# Editing a minibinder against a cytosine-specific methyltransferase

The starting design is a 63-residue minibinder with three helices, modelled against a largely hydrophobic surface of a cytosine-specific methyltransferase.

Target sequence: MLNIFWRMLATLLARPAIAAWLITRAQRTPYLHIQSADGQEVYMGRWWLFNAYDRETHLGRIRWCPWSIRVHHIMRPDADRDLHDHPWDARTVILRGFYKEQRRRFCLAGGHSDLEYWRRPGSTAQLKHGEYHRIDEVSPGGVYTLFITSRWKGDWGFLVNGVKVAWREYTGEKS

Starting binder: MKKDFLDLPVDVVIMGFFLLASEESEPFVSMEEGREDFKRKLREYGVEDAEEFLRELKEFLRR

In silico complex, binder last:
């Protein structure tokens, strides 16, 4: 039942006029675009659409609502990196463009399998905290998505040889 | 509905969708506080009947 609701909503949001409305409204509120090391390329545009949270406290502006929404414009795949997770639960909705996503499924007996998904306008999927993924390919011109996040649950990082490495350690950045 | 949803502030429309999601047992929002905030915001934009608005939004979702 709940999955049917999200499928219907994601389909509606991906209609060109509605997607454009969401993107245009979000673009008024930029949030820490991800850039190349020399600052000459934007790898991912990020904008707040709803309930922006404070970077230090992780609390949203709308206190009764546990969810926040950003629009992301993914312009570069991250296939050159290890799989990563996120500090919250998330749900994606593809608004425009498409991408190829890799996910890791761990087996109870040990080991793992990797799963490949193509995500297109109207696709929606959950990414719970502790689930590992990456984006291997993006369509020409990039991919616009809604990125719906829960409250903060913990640190995030990269899966290196079966072990989670905190993002600051992986990238070489200090707090 | 006389007004196009796209003419309303995006955050008001998003609140409406989160409230509809909570009716489907989705725990995105607090039911009581969220509904009161939603009603207040809708009144700011001339929409007095929040329940009718939610019903129309649900129908729009099905199109």
């Amino acid at each position: 039942m709940l999955n049917i609701f999200w499928r219907m909503l994601a389909t509606l949001l991906a209609r060109p006029a509605i997607a454009a409305w969401l993107i245009t409204r979000a673009q008024r509120t930029p949030y820490l675009h991800i850039q190349s090391a020399d600052g000459q390329e934007v790898y991912m545009g990020r904008w707040w659409l709803f309930n922006a949270y404070d970077r230090e406290t992780h609390l949203g502006r709308i206190r009764w609502c546990p969810w926040s929404i950003r629009v992301h414009h993914i312009m570069r795949p991250d296939a050159d990196r290890d799989l990563h997770d996120h500090p919250w639960d998330a749900r994606t909705v593809i608004l425009r463009g498409f991408y190829k996503e890799q996910r890791r499924r761990f087996c109870l007996a040990g080991g793992h399998s990797d799963l490949e998904y193509w995500r297109r306008p109207g696709s929606t999927a959950q990414l719970k905290h502790g689930e590992y993924h990456r984006i291997d390919e993006v369509s020409p011109g990039g991919v616009y998505t809604l990125f719906i996040t829960s409250r903060w649950k913990g640190d995030w990082g990269f899966l290196v040889n079966g072990v989670k490495v905190a993002w600051r350690e992986y990238t070489g950045e200090k707090s | 509905m006389k007004k196009d949803f796209l003419d309303l502030p995006v955050d008001v429309v998003i609140m409406g969708f989160f409230l509809l999601a909570s009716e489907e047992s989705e725990p995105f929002v607090s039911m009581e506080e969220g509904r009161e905030d939603f009603k207040r915001k809708l009144r700011e934009y001339g929409v007095e009947d929040a329940e009718e608005f939610l019903r129309e939004l649900k129908e729009f979702l099905r199109r």

Helix 1 supplies much of the interface. Its Val10 and Val13 lie against target Trp21, Ile14 and Phe18 meet target Phe50 and Ile69, and Phe17 touches target Leu9 and Leu12. Binder helix 2 meets target Trp64 through Glu33 and Asp37, while helix 3 brings Phe60 and Leu61 to target Leu12.

All structures and outcomes here come from computational prediction, not measurement.

## F28V

If we make F28V, do we lose predicted affinity? Yes, it falls. In the starting design, binder Phe28 reaches from a loop to target Trp67. Valine is shorter and has no ring, so it probably fills that space poorly, though the candidate has no reliable pose to confirm this.

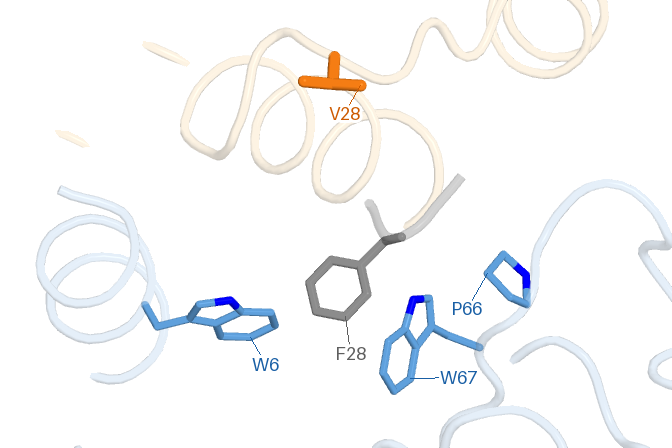
F28V overlaid on the earlier pose near target Trp6, Pro66 and Trp67, with the old side chain gray, the new one orange and target residues blue. Here and below, any dashes link polar atoms that lie close in one sampled model; the description keeps to bonds found in a majority of the models.

## E26I

Is it true that E26I is predicted to bind more poorly than the working design? Yes, it is. Binder Glu26 sits in a loop with no consistent target contact, and the candidate cannot be placed with confidence. The contacts leave this loss unexplained.

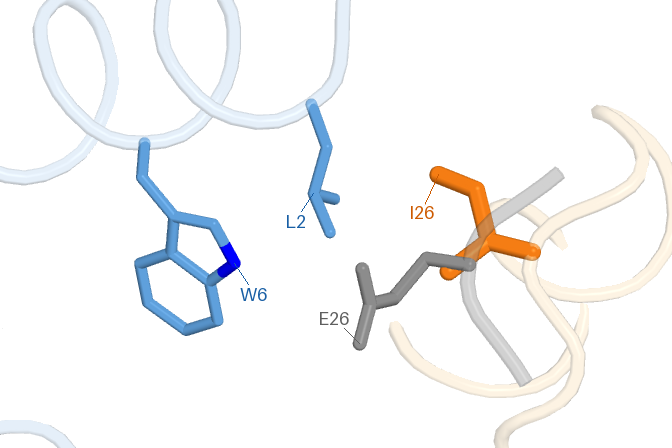
E26I, shown with target Leu2 and Trp6.

## A21Q

Is A21Q modelled to bind more tightly or more loosely than the working design? More loosely. Binder Ala21, on helix 1, rests against target Phe5. A longer, polar glutamine may fit badly beside that ring, although the candidate's pose is uncertain.

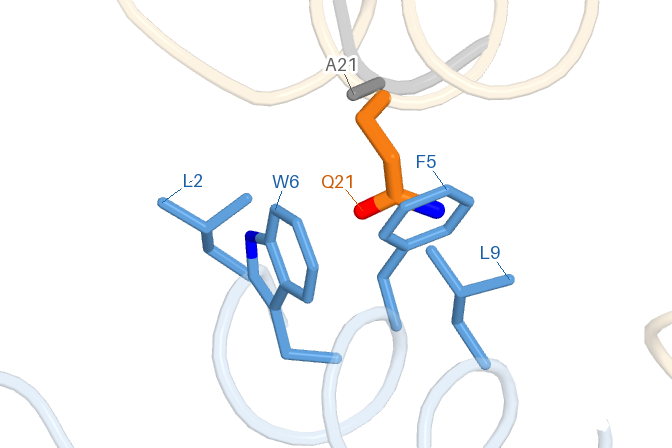
A21Q overlaid on the earlier pose, with target Leu2, Phe5, Trp6 and Leu9.

## G34L

Does G34L affect binding? It seems to: predicted binding weakens sharply. Binder Gly34, on helix 2, only grazes target Trp64. No dependable pose emerges with leucine, but glycine's lack of a side chain may leave room that the tryptophan or the binder's own fold needs.

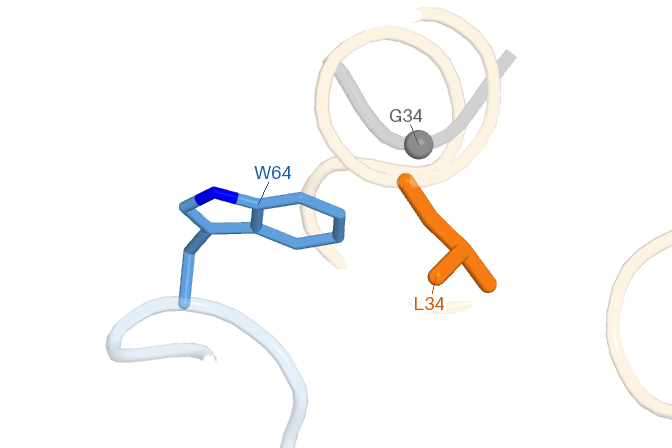
G34L beside target Trp64.

## V10E

Is V10E likely to reinforce the interaction? No, it is predicted to undermine it. Binder Val10 nestles among target Trp21, Arg25 and Leu49. Glutamate could in principle pair with the arginine, but burying a charge beside the other two probably costs more. The candidate's placement is too uncertain to check.

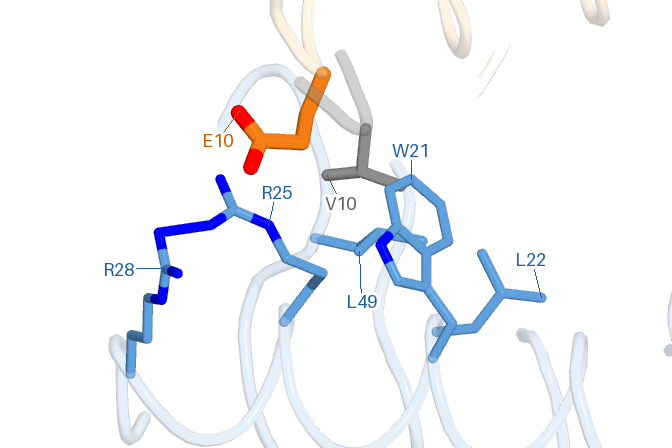
V10E among target Trp21, Leu22, Arg25, Arg28 and Leu49.

## V29E

If we make V29E, do we lose predicted affinity? No, we gain a great deal. Binder Val29 touches target Trp64 from a loop, whereas Glu29 has no stable target partner.

Elsewhere, binder Phe5, Leu19 and Ala21 gain contacts with target Trp21, Trp64 and Trp6, respectively. Binder Leu6 loses its backbone hydrogen bond to target Trp21, and binder Asp11 and Ile14 part from target Phe50 and Ile69. A glutamate that prefers water may help the binder settle differently, though no single contact explains the gain. This candidate becomes the working design.

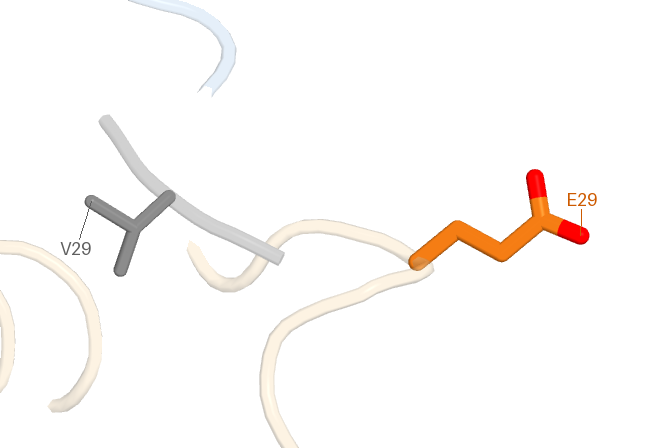
V29E with the old binder overlaid on the new pose, and no target residue near enough to draw.

## F60P

Is it true that F60P is expected to bind more poorly than the working design? Yes, far more poorly. Both phenylalanine and proline at binder position 60 touch target Leu12, so the likelier cause is the backbone. Proline lacks the amide hydrogen that helices use for hydrogen bonding and may distort the end of helix 3.

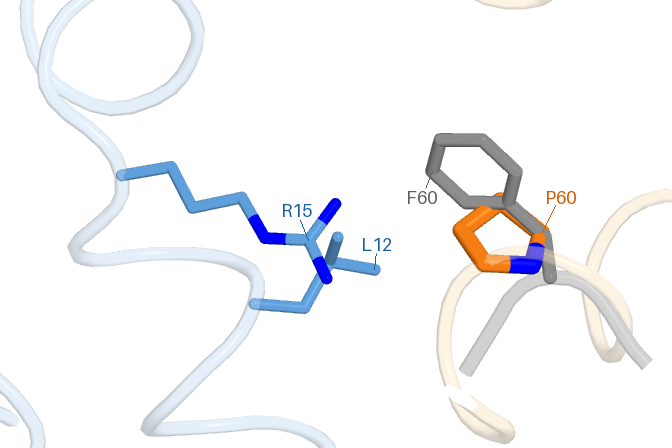
F60P beside target Leu12 and Arg15.

## S25G

Does S25G tighten or loosen predicted binding? It loosens it. Binder Ser25 brushes target Trp6, while glycine holds no regular contact. Binder Leu19 and Ser30 both let go of target Trp64, costing Ser30's hydrogen bond to its backbone.

In exchange, binder Ile14 and Phe18 reach target Ile69 and Phe50, and binder Glu29 forms a salt bridge with target Arg151. These gains apparently fail to offset what may be a floppier loop.

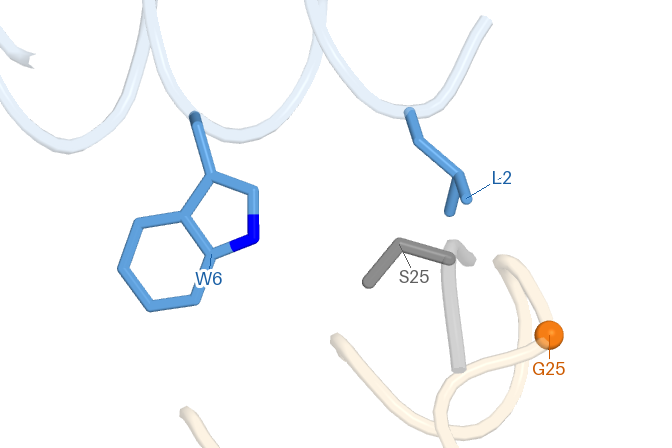
S25G, shown with target Leu2 and Trp6.

## G34F

Does G34F change how well the binder holds the target? It seems to: modelled binding is much weaker. Binder Gly34's light touch on target Trp64 gives way to a complex with no trustworthy pose. Leucine fares similarly, suggesting that this position has no room for bulk.

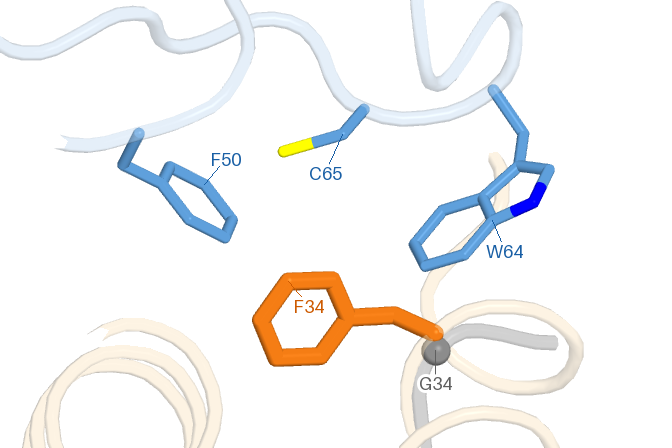
G34F near target Phe50, Trp64 and Cys65.

## R63Q

Is R63Q likely to reinforce the interaction? No, the prediction leaves it about as is. Arg63, the binder's last residue, makes only glancing contact with target Arg15. Glutamine removes a positive charge and gains a backbone hydrogen bond to that arginine, but a bond at a mobile chain end may be worth little. The edit is not kept.

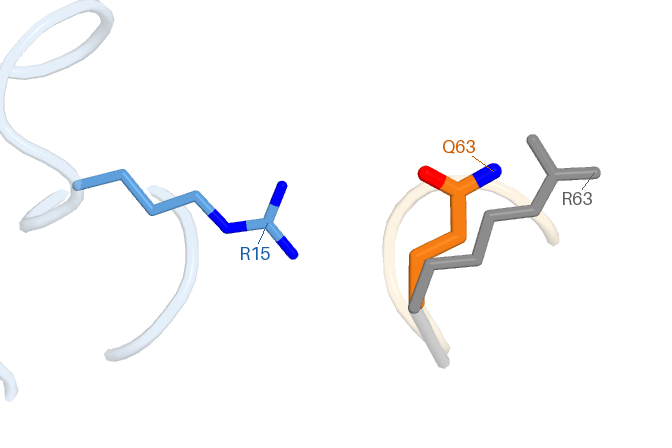
R63Q beside target Arg15.

## F60E

If we make F60E, does predicted affinity fall? No, it rises. Binder Glu60 keeps the contact that phenylalanine makes with target Leu12 and adds a salt bridge to target Arg15. Glutamate plausibly suits this edge of the hydrophobic patch, offering its carbon stem to the leucine and its charge to the arginine.

Binder Ile14 and Phe18 also pick up target Ile69 and Phe50, while binder Ala21 loses target Trp6. The working design is now V29E+F60E.

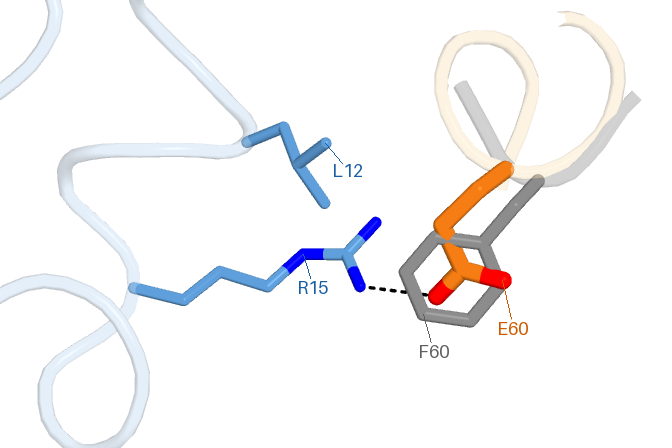
F60E beside target Leu12 and Arg15.

## R63Q on top of V29E+F60E

Is it true that R63Q binds more poorly in this setting? No, predicted binding is comparable. Binder Gln63 again replaces a faint contact with a backbone hydrogen bond to target Arg15. The exchange seems to matter little even with binder Glu60 nearby, and the working design keeps its arginine.

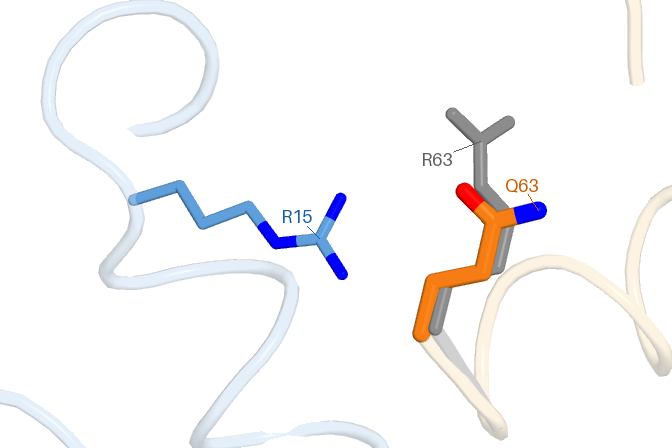
R63Q, shown with target Arg15.

## F18H

Is F18H expected to bind more tightly or more loosely than the working design? More loosely. Binder Phe18 contacts target Phe50, Cys65, Trp67, Ile69 and Ile148, of which histidine retains only Cys65 and Trp67. Binder Ile14 also loses target Ile69, though binder Ala21 regains target Trp6. The smaller, more polar ring appears to be a poorer match for this greasy pocket.

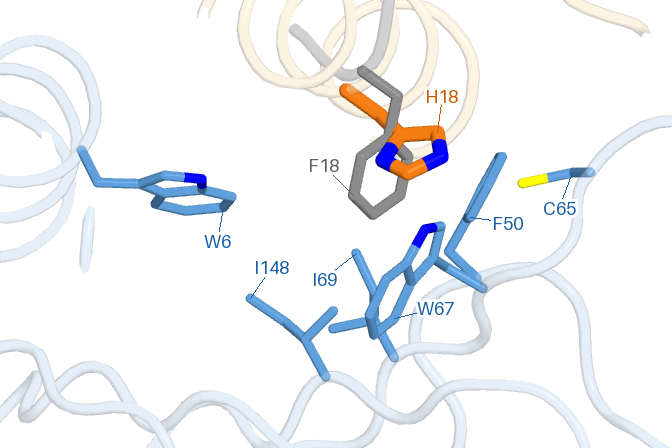
F18H among target Trp6, Phe50, Cys65, Trp67, Ile69 and Ile148.

## P9I

Does P9I affect binding? Apparently so: predicted binding drops steeply. Binder Pro9 sits just before helix 1 and only skims target Trp21, so direct contact hardly explains the drop. Its rigid ring may shape the entry into the helix, but the candidate gives no reliable pose to test that idea.

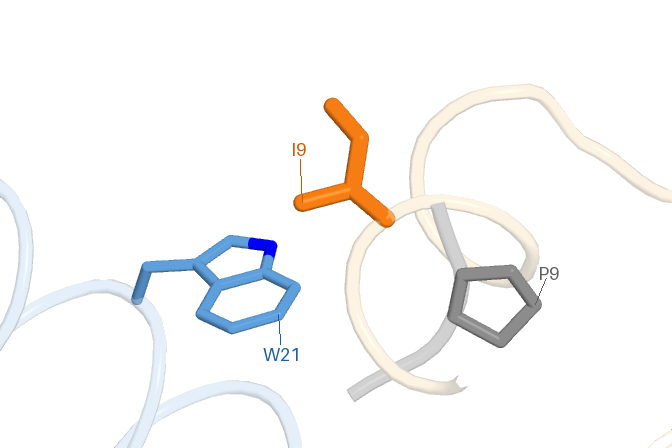
P9I beside target Trp21.

## L8E

Is L8E likely to strengthen the interaction? No, it is predicted to weaken it greatly. Binder Leu8, in the same loop, has only marginal contact with target Trp21, and the glutamate candidate's placement is unresolved. Leucine may support the binder's own hydrophobic packing, which a charge would disturb.

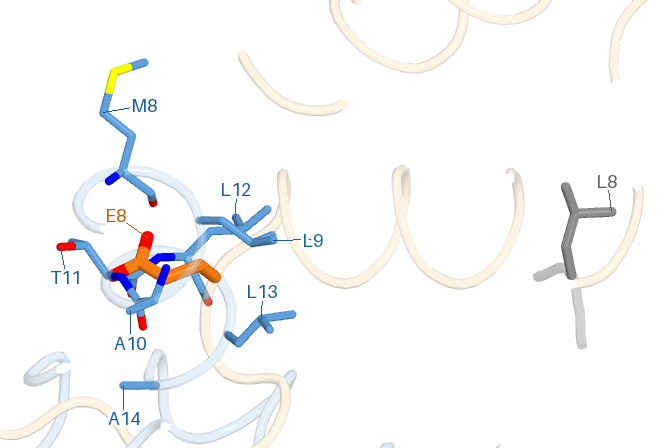
L8E overlaid on the earlier pose, with target residues Met8 through Ala14.

## D11E

If we make D11E, do we lose predicted affinity? No, it stays about level. Binder Asp11 forms a salt bridge with target Arg25. The longer glutamate preserves it and also touches target Phe50, suggesting that charge matters more here than reach. The working design keeps aspartate.

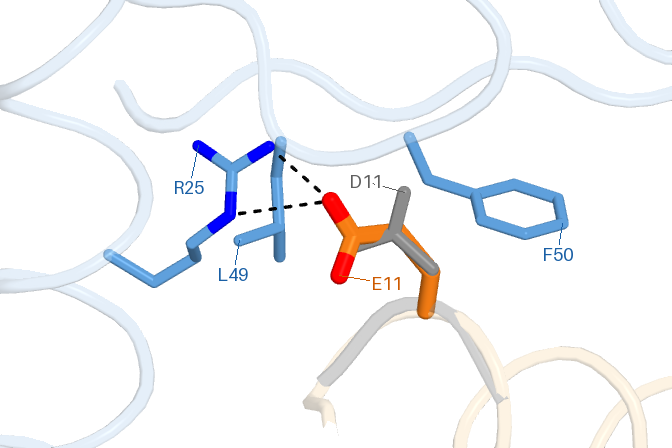
D11E near target Arg25, Leu49 and Phe50.

## V29E+F60E and what the target wants

The best design in the series is V29E+F60E, with a confidently modelled interface and far better predicted binding than the start.

Final binder: MKKDFLDLPVDVVIMGFFLLASEESEPFESMEEGREDFKRKLREYGVEDAEEFLRELKEELRR

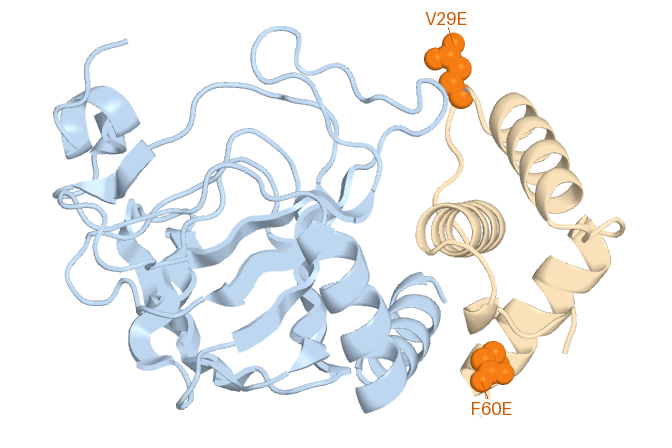
The whole final complex, with the target pale blue, the binder pale orange and the side chains changed by V29E+F60E as orange spheres.

The predictions favor a hydrophobic face on binder helix 1. That means nonpolar Val10 and Val13 against target Trp21, Ile14 and Met15 against target Phe50, Phe17 against target Leu9 and Leu12, and a small Ala21 beside target Phe5. Binder Phe18 supplies a large nonpolar ring for the pocket around target Trp67 and Ile69. Of these binder positions, only 10, 18 and 21 are tested by edits.

Around that face, binder Phe28 lies against target Trp64 and Pro66, Ser30 and Asp37 hydrogen-bond to target Trp64, and Leu61 covers the target helix from Phe5 to Leu12. Acidic side chains are favored at binder positions 11 and 60, opposite target Arg25 and Arg15, and glutamate is preferred to valine at binder position 29 even without a steady partner.

The predictions disfavor polar replacements in the binder's hydrophobic face, valine at 28, bulk at Gly34 and proline at 60. They also favor keeping the binder's loop residues Leu8, Pro9, Ser25 and Glu26, where edits cost predicted affinity despite little direct contact with the target.